Target, a cytochrome b5 heme-binding domain-containing protein from land plants (Embryophyta): MASIGDISAAQLSRYNGTNDALPILVAIRGKIYDVTSGKSFYGPGGSYAMFSGKDASRALAKMSTKQEDVVADLDGLTDKEIGVLDDWDRKFAAKYPVVGRVTDS

Starting nanobody, numbered sequentially along its chain: EVQLVESGGGLVQPGGSLTLSCAASGSTGIFDYMAWYRQAPGKKRELVAGITIDGNETYMDSVKGRFTISRDNAKNSVYLQMNSLRAEDTAVYYCAANKDAPPFFDYWGQGTLVTVSS

Predicted structure:
Amino acid sequence: MASIGDISAAQLSRYNGTNDALPILVAIRGKIYDVTSGKSFYGPGGSYAMFSGKDASRALAKMSTKQEDVVADLDGLTDKEIGVLDDWDRKFAAKYPVVGRVTDS
Amino acid sequence: EVQLVESGGGLVQPGGSLTLSCAASGSTGIFDYMAWYRQAPGKKRELVAGITIDGNETYMDSVKGRFTISRDNAKNSVYLQMNSLRAEDTAVYYCAANKDAPPFFDYWGQGTLVTVSS
């Protein structure tokens, strides 16, 4: 998939798997990953669909699927929880292409 | 074939302690993520604690300061030290493990029952 450049969180939200003409995107620490190849997980009805079109950073740090944790805000997290997030980010980078960045962290 | 086997559950009085162990077997190598979940009767299963291969960790709020997760990578095992147990900690505790992203766990144990009762 070609790069989409830098987009806002509002623009990111439309890439949530509900429009088959669009890729499925997840943001982690401001990087936007194209997870379309993982549609069975990130598409509608998938186990990870709550992350699609959103910044999943806090949720990954906490190993959480609660909707309130699917946000970019890392305030109050311990250094070890940030380490959990960084481990997930490395795995995403190994599996999915980075296609852009979120402009409003 | 990967198998996760929990042990260490039992009946304990409030304020007591237990150590849960989970050993993985099979041709899987070292898991990147291991965790403990629990499920009380009539409740949804919830994360208790998680740990990465490098020892980074997270806890649910209600167990912080009372529970400690640890792992032994050479034995492919994860442990949960549970101190200051309360009646609300009563649940079946499940071991979980994952080698791949995304963040959910692919492998689950059968569970071990912890009952905290006076």
């Amino acid at each position: 998939m070609a790069s989409i450049g830098d987009i806002s969180a509002a623009q990111l939200s439309r890439y949530n798997g509900t429009n088959d003409a669009l890729p499925i995107l997840v943001a982690i620490r401001g990087k936007i990953y194209d997870v379309t190849s993982g549609k069975s997980f990130y598409g509608p009805g998938g186990s990870y669909a709550m992350f699609s079109g959103k910044d999943a950073s806090r949720a990954l740090a906490k190993m959480s699927t609660k909707q309130e944790d699917v946000v970019a805000d890392l305030d109050g997290l311990t250094d070890k929880e940030i380490g959990v997030l960084d481990d997930w980010d490395r795995k995403f980078a190994a599996k999915y292409p980075v296609v852009g960045r979120v402009t409003d962290s | 074939e990967v198998q996760l086997v929990e042990s260490g559950g039992g009946l304990v009085q409030p304020g007591g302690s237990l150590t849960l162990s989970c050993a993985a077997s099979g041709s899987t190598g070292i898991f990147d993520y291991m965790a403990w979940y629990r499920q009380a009767p009539g409740k949804k299963r919830e994360l208790v604690a998680g740990i990465t291969i490098d020892g980074n960790e997270t806890y649910m709020d209600s167990v912080k300061g009372r529970f400690t997760i640890s792992r032994d990578n050479a034995k492919n095992s994860v442990y949960l030290q549970m101190n200051s147990l309360r009646a609300e900690d009563t649940a079946v505790y499940y071991c979980a493990a994952n080698k791949d992203a995304p963040p959910f766990f692919d492998y689950w144990g059968q569970g071990t029952l912890v009952t905290v009762s006076s």

Every structure and every effect on binding described here is predicted by computation rather than measured.

## Step 1: Thr58Val

Problem: What happens when Thr58, in the nanobody's CDR2, becomes the similarly shaped valine?

Solution: The predicted loss is large. Thr58 lies against target Lys62, Met63 and Glu81 and hydrogen-bonds to Glu81, whereas the valine variant cannot be placed reliably on the target. Valine has a methyl in place of the hydroxyl, which suggests that the hydrogen bond matters. The starting sequence remains the working design.

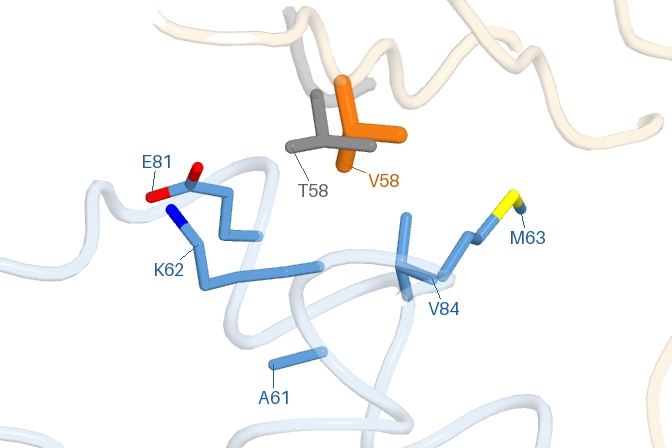
Thr58Val beside target Lys62, Met63 and Glu81, with the old side chain gray, the new one orange and target residues blue. Only one of the repeated predictions is pictured each time, with dashes for its possible hydrogen bonds; the text goes by what most predictions agree on, which may be fewer bonds.

## Step 2: Thr58Lys

Problem: Can lysine, with its positive charge, serve at the same position?

Solution: Thr58Lys is computed to be strongly unfavorable and is dropped. Lysine could in principle pair with target Glu81, but no dependable complex emerges. Its length, or repulsion from target Lys62, may be the obstacle.

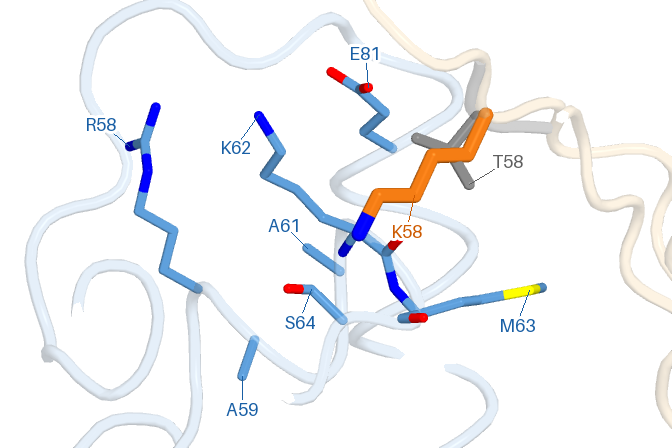
Thr58Lys, laid onto the earlier design's pose, near target Lys62, Met63 and Glu81.

## Step 3: Asn56Tyr and Glu57Arg

Problem: What follows from adding a ring and reversing a charge at adjacent CDR2 positions?

Solution: The pair is predicted to be severely damaging and is set aside. Asn56 originally meets target Lys80, Gly83 and Val84, and Glu57 forms a salt bridge with Lys80. The variant has no trustworthy bound structure. Arginine might repel Lys80, or tyrosine might crowd the helix, but their effects cannot be separated.

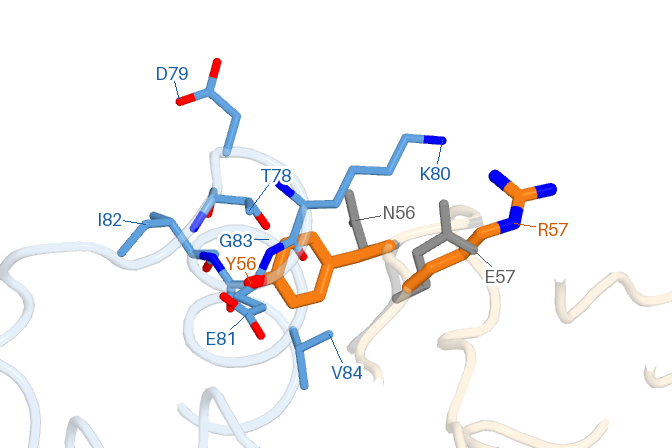
Asn56Tyr and Glu57Arg, laid onto the earlier design's pose, near target Lys80, Gly83 and Val84.

## Step 4: Asp54Arg

Problem: How does the design respond when CDR2 position 54 goes from negative to positive?

Solution: Asp54Arg brings a predicted gain and enters the working design. The aspartate sits close to the like charge of target Asp87. Arginine forms a salt bridge with Asp87 and rests against both it and target Arg90. Replacing repulsion with attraction plausibly outweighs the nearby positive charge of Arg90. Elsewhere, binder Asn56 gains a hydrogen bond to Asp87, while binder Glu57 loses its salt bridge.

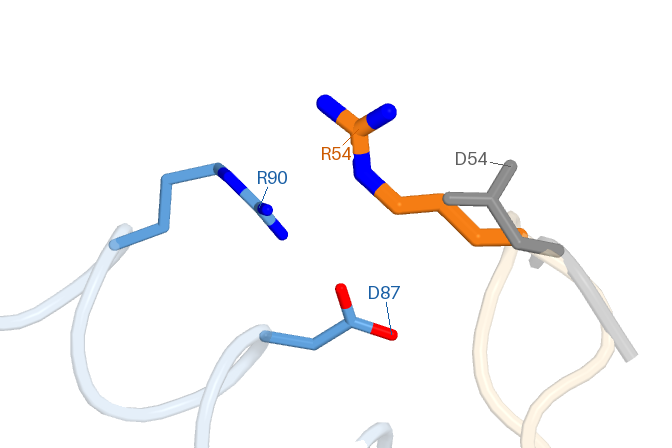
Asp54Arg with target Asp87 and Arg90.

## Step 5: Thr58Gly

Problem: What if CDR2 position 58 has no side chain at all?

Solution: A large loss is predicted, so threonine stays. Glycine offers neither a hydroxyl for target Glu81 nor a side chain to set against Lys62 and Met63, and the variant's placement is uncertain. Added backbone flexibility may also contribute.

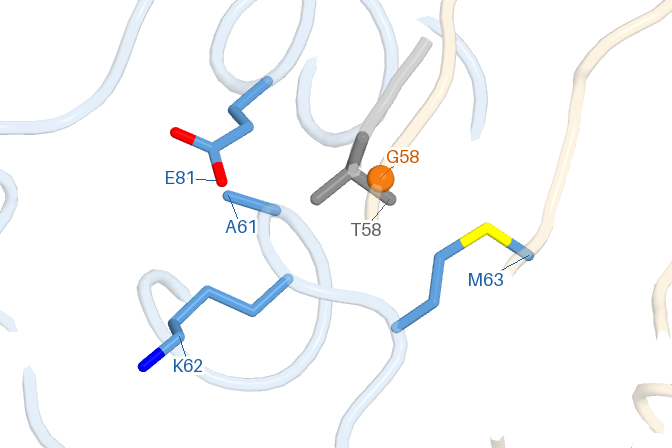
Thr58Gly with target Ala61, Lys62, Met63 and Glu81.

## Step 6: Tyr33Ile

Problem: In CDR1, what comes of trading an aromatic ring for a smaller, branched hydrocarbon?

Solution: Tyr33Ile is computed to be favorable and is carried forward. Tyrosine contacts target Asp87, Trp88 and Lys91, with hydrogen bonds to the backbone of the first two. Isoleucine gives up those bonds and nestles against target Met63 and Trp88, while binder Asp32 regains contact with Lys91. A compact nonpolar group seems to suit this hydrophobic patch better.

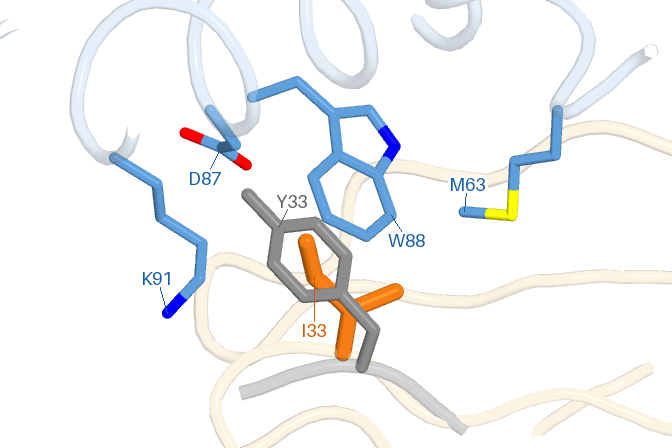
Tyr33Ile with target Met63, Asp87, Trp88 and Lys91.

## Step 7: Ile33Trp

Problem: How does tryptophan, the largest side chain, compare with that isoleucine?

Solution: Ile33Trp is predicted to be damaging and is not kept. Tryptophan touches target Asp87 and Lys91 as well as Met63 and Trp88. However, binder Asn98 loses contact with Trp88, and both it and binder Lys99 lose hydrogen bonds to Lys91. The ring probably makes room for itself at the expense of CDR3.

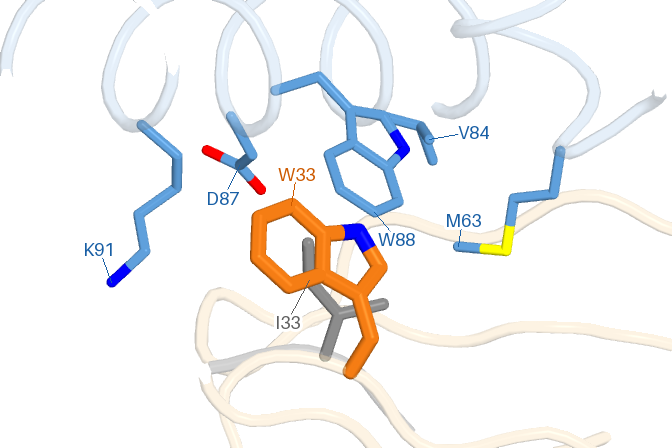
Ile33Trp among target Met63, Val84, Asp87, Trp88 and Lys91.

## Step 8: Asn56Leu

Problem: Can a hydrocarbon of similar size replace the amide at CDR2 position 56?

Solution: Asn56Leu is computed to be highly unfavorable, and asparagine remains. Asparagine lies on target Gly83 and Val84, hydrogen-bonding to Asp87 and the Gly83 backbone. Leucine touches target Lys80 and Gly83 but can make neither bond, and binder Arg54 loses its packing against Asp87 and Arg90. The amide appears to help seat the loop on this helix.

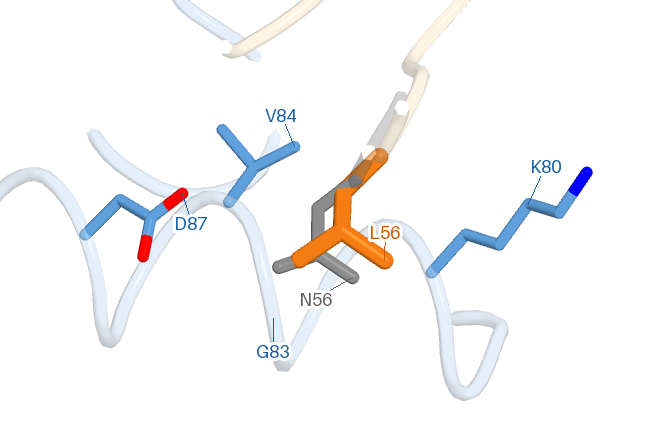
Asn56Leu beside target Lys80, Gly83, Val84 and Asp87.

## Step 9: Pro103Ala

Problem: Turning to CDR3, what happens when a rigid proline becomes alanine?

Solution: Pro103Ala is predicted to be tolerated, with no clear advantage, so the working design keeps proline. The proline ring contacts target Tyr42, Tyr48 and Phe51. Alanine retains only Tyr48 but adds a backbone hydrogen bond to it, which may offset the lost packing.

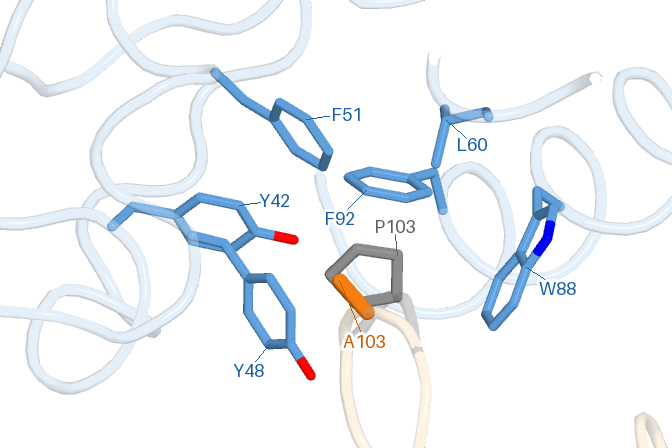
Pro103Ala among target Tyr42, Tyr48, Phe51, Leu60, Trp88 and Phe92.

## Step 10: Phe104Pro

Problem: And if the neighboring CDR3 phenylalanine becomes proline?

Solution: The computed effect is about neutral, and the mutation is not adopted. Phe104 touches target Tyr48, Phe51, Leu60, Met63, Ser64, Thr65 and Trp88, and its backbone bonds to Tyr48. Proline reaches only target Phe41. Binder Asp100 and Ala101 gain contacts with target Lys91 and Lys95, respectively, but these hardly explain why so much packing can go at so little cost.

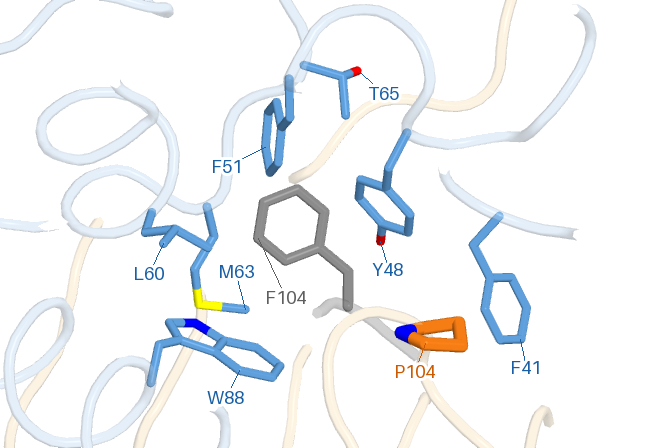
Phe104Pro with target Phe41, Tyr48, Phe51, Leu60, Met63, Thr65 and Trp88.

## Step 11: Thr58Asp and Pro103Arg

Problem: What do an acid in CDR2 and a base in CDR3 do together?

Solution: They give a large predicted loss, and both are discarded. Thr58 normally bonds to target Glu81, and Pro103 lies among target aromatic rings; the variant yields no reliable arrangement to compare. Aspartate could repel Glu81, and arginine could be hard to bury, but neither can be blamed alone.

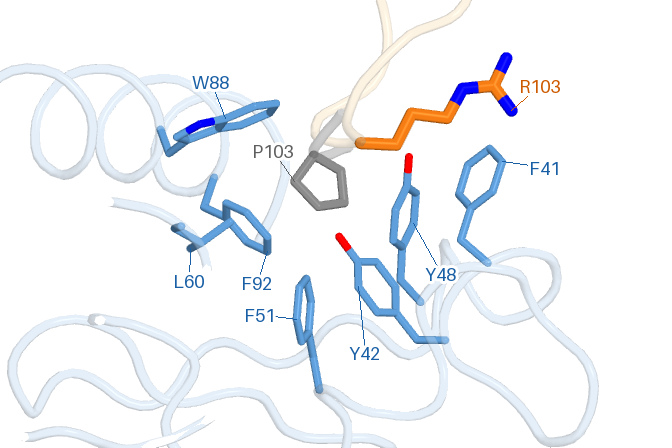
Pro103Arg near target Phe41, Tyr42, Tyr48, Phe51 and Trp88.

## Step 12: Gly55Trp

Problem: What is the effect of going from the smallest residue to the largest at CDR2 position 55?

Solution: Essentially no change is predicted, and glycine stays. Both residues hydrogen-bond to target Lys80 through their backbone. The indole adds no contact, presumably because it points away from the target.

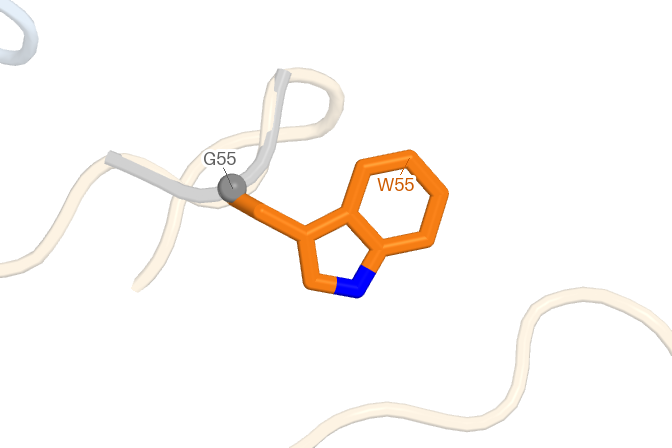
Gly55Trp, with no target residue close enough to be drawn.

## Step 13: Thr58Trp

Problem: How does tryptophan fare three residues along, at position 58?

Solution: Thr58Trp is predicted to be very damaging and is left behind. Tryptophan still contacts target Lys62, Met63 and Glu81, but it hydrogen-bonds to the Lys62 backbone instead of Glu81. Together with the valine, lysine and glycine results, this suggests that the site needs both small size and a hydroxyl placed for Glu81.

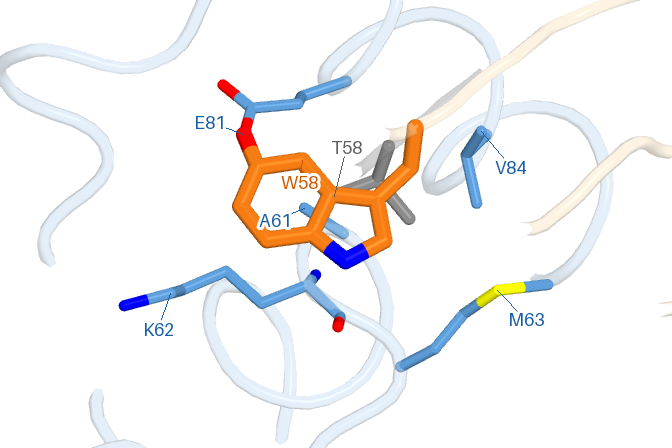
Thr58Trp against target Ala61, Lys62, Met63, Glu81 and Val84.

## Step 14: Ile33Val and Phe105Val

Problem: What happens when two hydrophobic residues, in CDR1 and CDR3, both shrink to valine?

Solution: The pair is predicted to be advantageous, and both mutations join the working design. Val33 preserves isoleucine's contacts with target Met63 and Trp88. Val105 gives up phenylalanine's contact with Met63 and only grazes target Tyr48. Binder Lys64 gains a salt bridge to target Glu81, and binder Pro103 exchanges packing against target Tyr42 and Tyr48 for a backbone hydrogen bond to Tyr48. The interface may be settling differently, though neither mutation can take the credit alone.

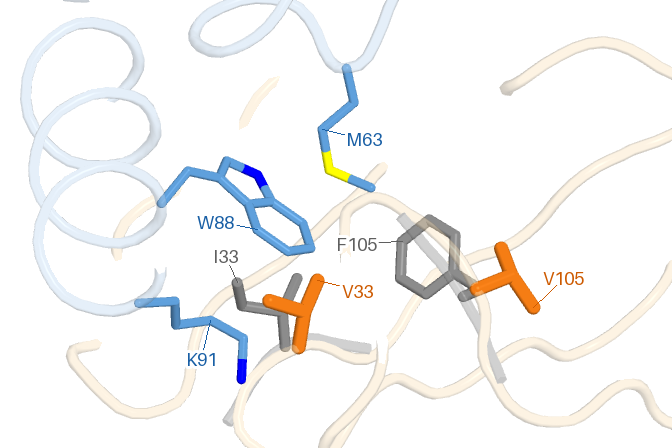
Ile33Val and Phe105Val with target Met63, Trp88 and Lys91.

## Step 15: Arg54Lys and Asn56Arg

Problem: What if CDR2 carries lysine at position 54 and arginine at 56?

Solution: This combination is computed to be strongly unfavorable and is not retained. Lys54 loses arginine's packing and its salt bridge to target Asp87. Arg56 takes over that bridge in place of asparagine's hydrogen bond, but both new side chains lie near target Arg90. Crowded positive charge is one possible cause and loss of the amide another.

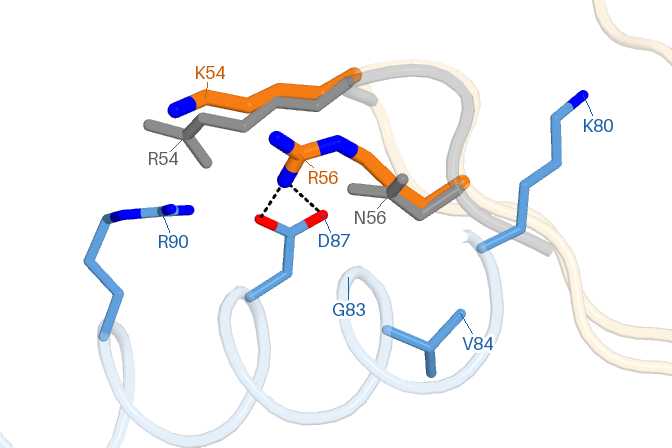
Arg54Lys and Asn56Arg with target Gly83, Val84, Asp87 and Arg90.

## Step 16: Asn98Ile

Problem: Does a hydrophobic side chain suit position 98 of CDR3?

Solution: Asn98Ile gives a predicted loss, so asparagine is kept. Both residues lean on target Trp88, but only asparagine hydrogen-bonds to target Lys91. Binder Phe104 also loses contact with target Phe51 and Leu60, suggesting that the polar link helps position the rest of CDR3.

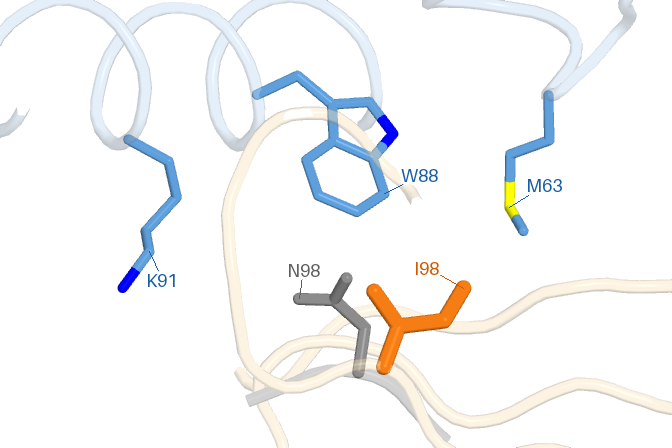
Asn98Ile beside target Met63, Trp88 and Lys91.

## Step 17: Asn56Trp

Problem: Back in CDR2, what does a broad aromatic surface do at position 56?

Solution: Asn56Trp is computed to be unfavorable and is dropped. Tryptophan keeps the contacts with target Gly83 and Val84 and adds Lys80, but the hydrogen bond to Asp87 disappears. Binder Thr58 also loses its bond to target Glu81. As with leucine, nonpolar contact seems a poor exchange for the amide.

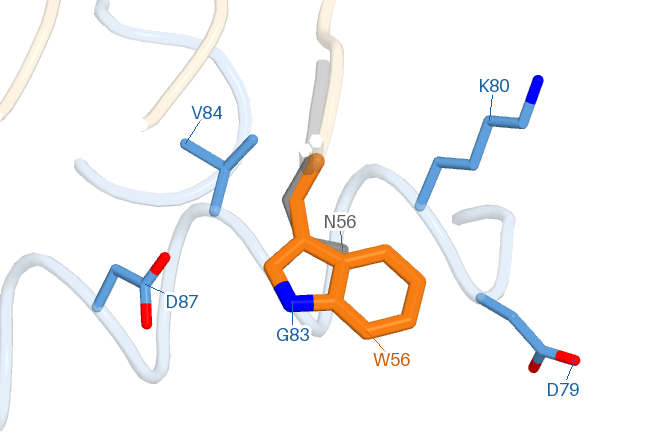
Asn56Trp along target Lys80, Gly83, Val84 and Asp87.

## Step 18: Ala101Pro

Problem: What comes of restricting the CDR3 backbone with another proline?

Solution: Ala101Pro is predicted to be tolerated, without enough benefit to be adopted. Alanine just brushes target Lys91 and Lys95, while proline sits more firmly against Lys95. That added contact apparently counts for little.

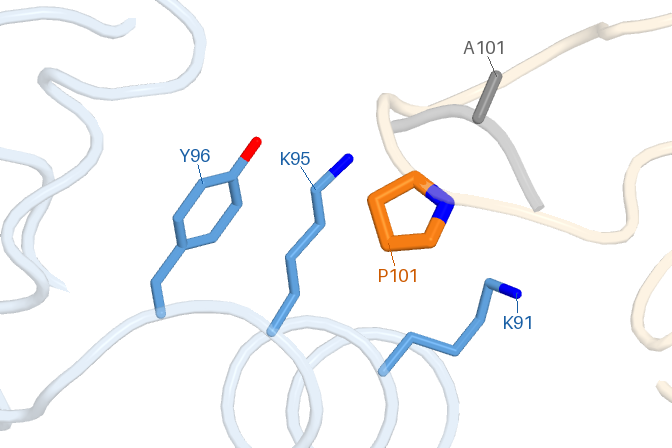
Ala101Pro near target Lys91, Lys95 and Tyr96.

## Step 19: Glu57Phe

Problem: How does an uncharged ring compare with the acid at CDR2 position 57?

Solution: The two are computed to be about equal, and glutamate stays. Each lies against target Lys80. Glutamate makes no salt bridge there in the working design, which may explain why its charge is dispensable.

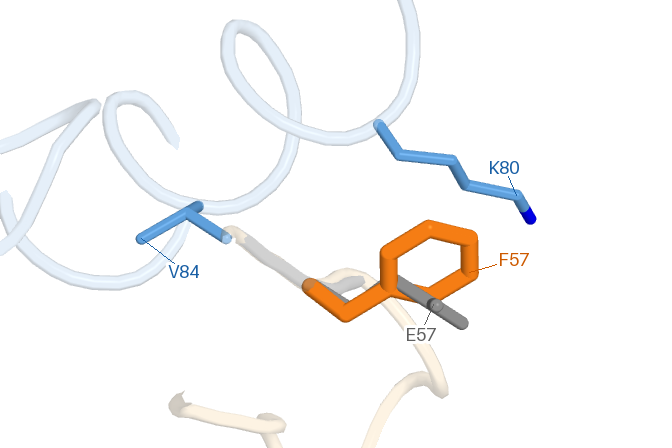
Glu57Phe with target Lys80 and Val84.

## The resulting design

The best design overall is that of step 14. It differs from the start by Tyr33Val, Asp54Arg and Phe105Val, which together give a large predicted gain, and its interface is modelled with confidence.

Final nanobody: EVQLVESGGGLVQPGGSLTLSCAASGSTGIFDVMAWYRQAPGKKRELVAGITIRGNETYMDSVKGRFTISRDNAKNSVYLQMNSLRAEDTAVYYCAANKDAPPFVDYWGQGTLVTVSS

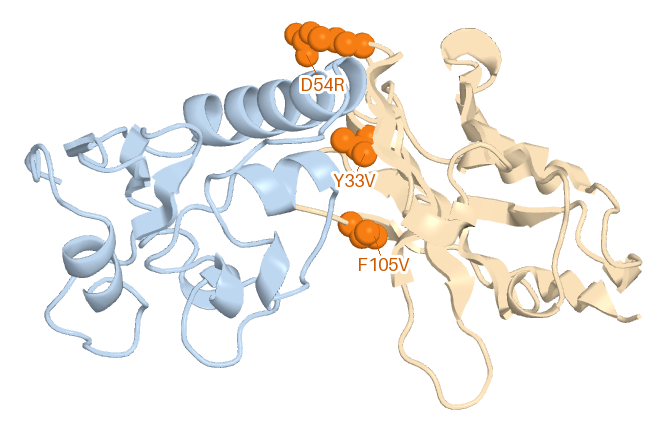
The whole final complex, with the target pale blue, the binder pale orange and side chains that differ from the start as orange spheres.

## What this target wants

In CDR2, the predictions favor precise polar partners for the target helix that carries Glu81 and Asp87. Binder position 58 prefers threonine, hydrogen-bonded to Glu81, over every replacement tried. Position 56 prefers asparagine, and position 54 does better with arginine than aspartate, with both preferred residues engaging Asp87.

Against target Met63 and Trp88, the predictions favor a compact aliphatic residue at binder position 33, along with Asn98 bonded to target Lys91. Binder residues 102 to 104 cover a largely aromatic surface, yet Pro103Ala and Phe104Pro are each tolerated, so extensive contact does not by itself make a residue essential. Binder positions 55, 57 and 101 also accept the single mutations tried.

The predictions argue against replacing Thr58, exchanging Asn56 or Asn98 for hydrophobic residues, putting a large ring at position 33, or facing target Asp87 with an acid. More tentatively, they discourage clustering positive charges beside target Arg90.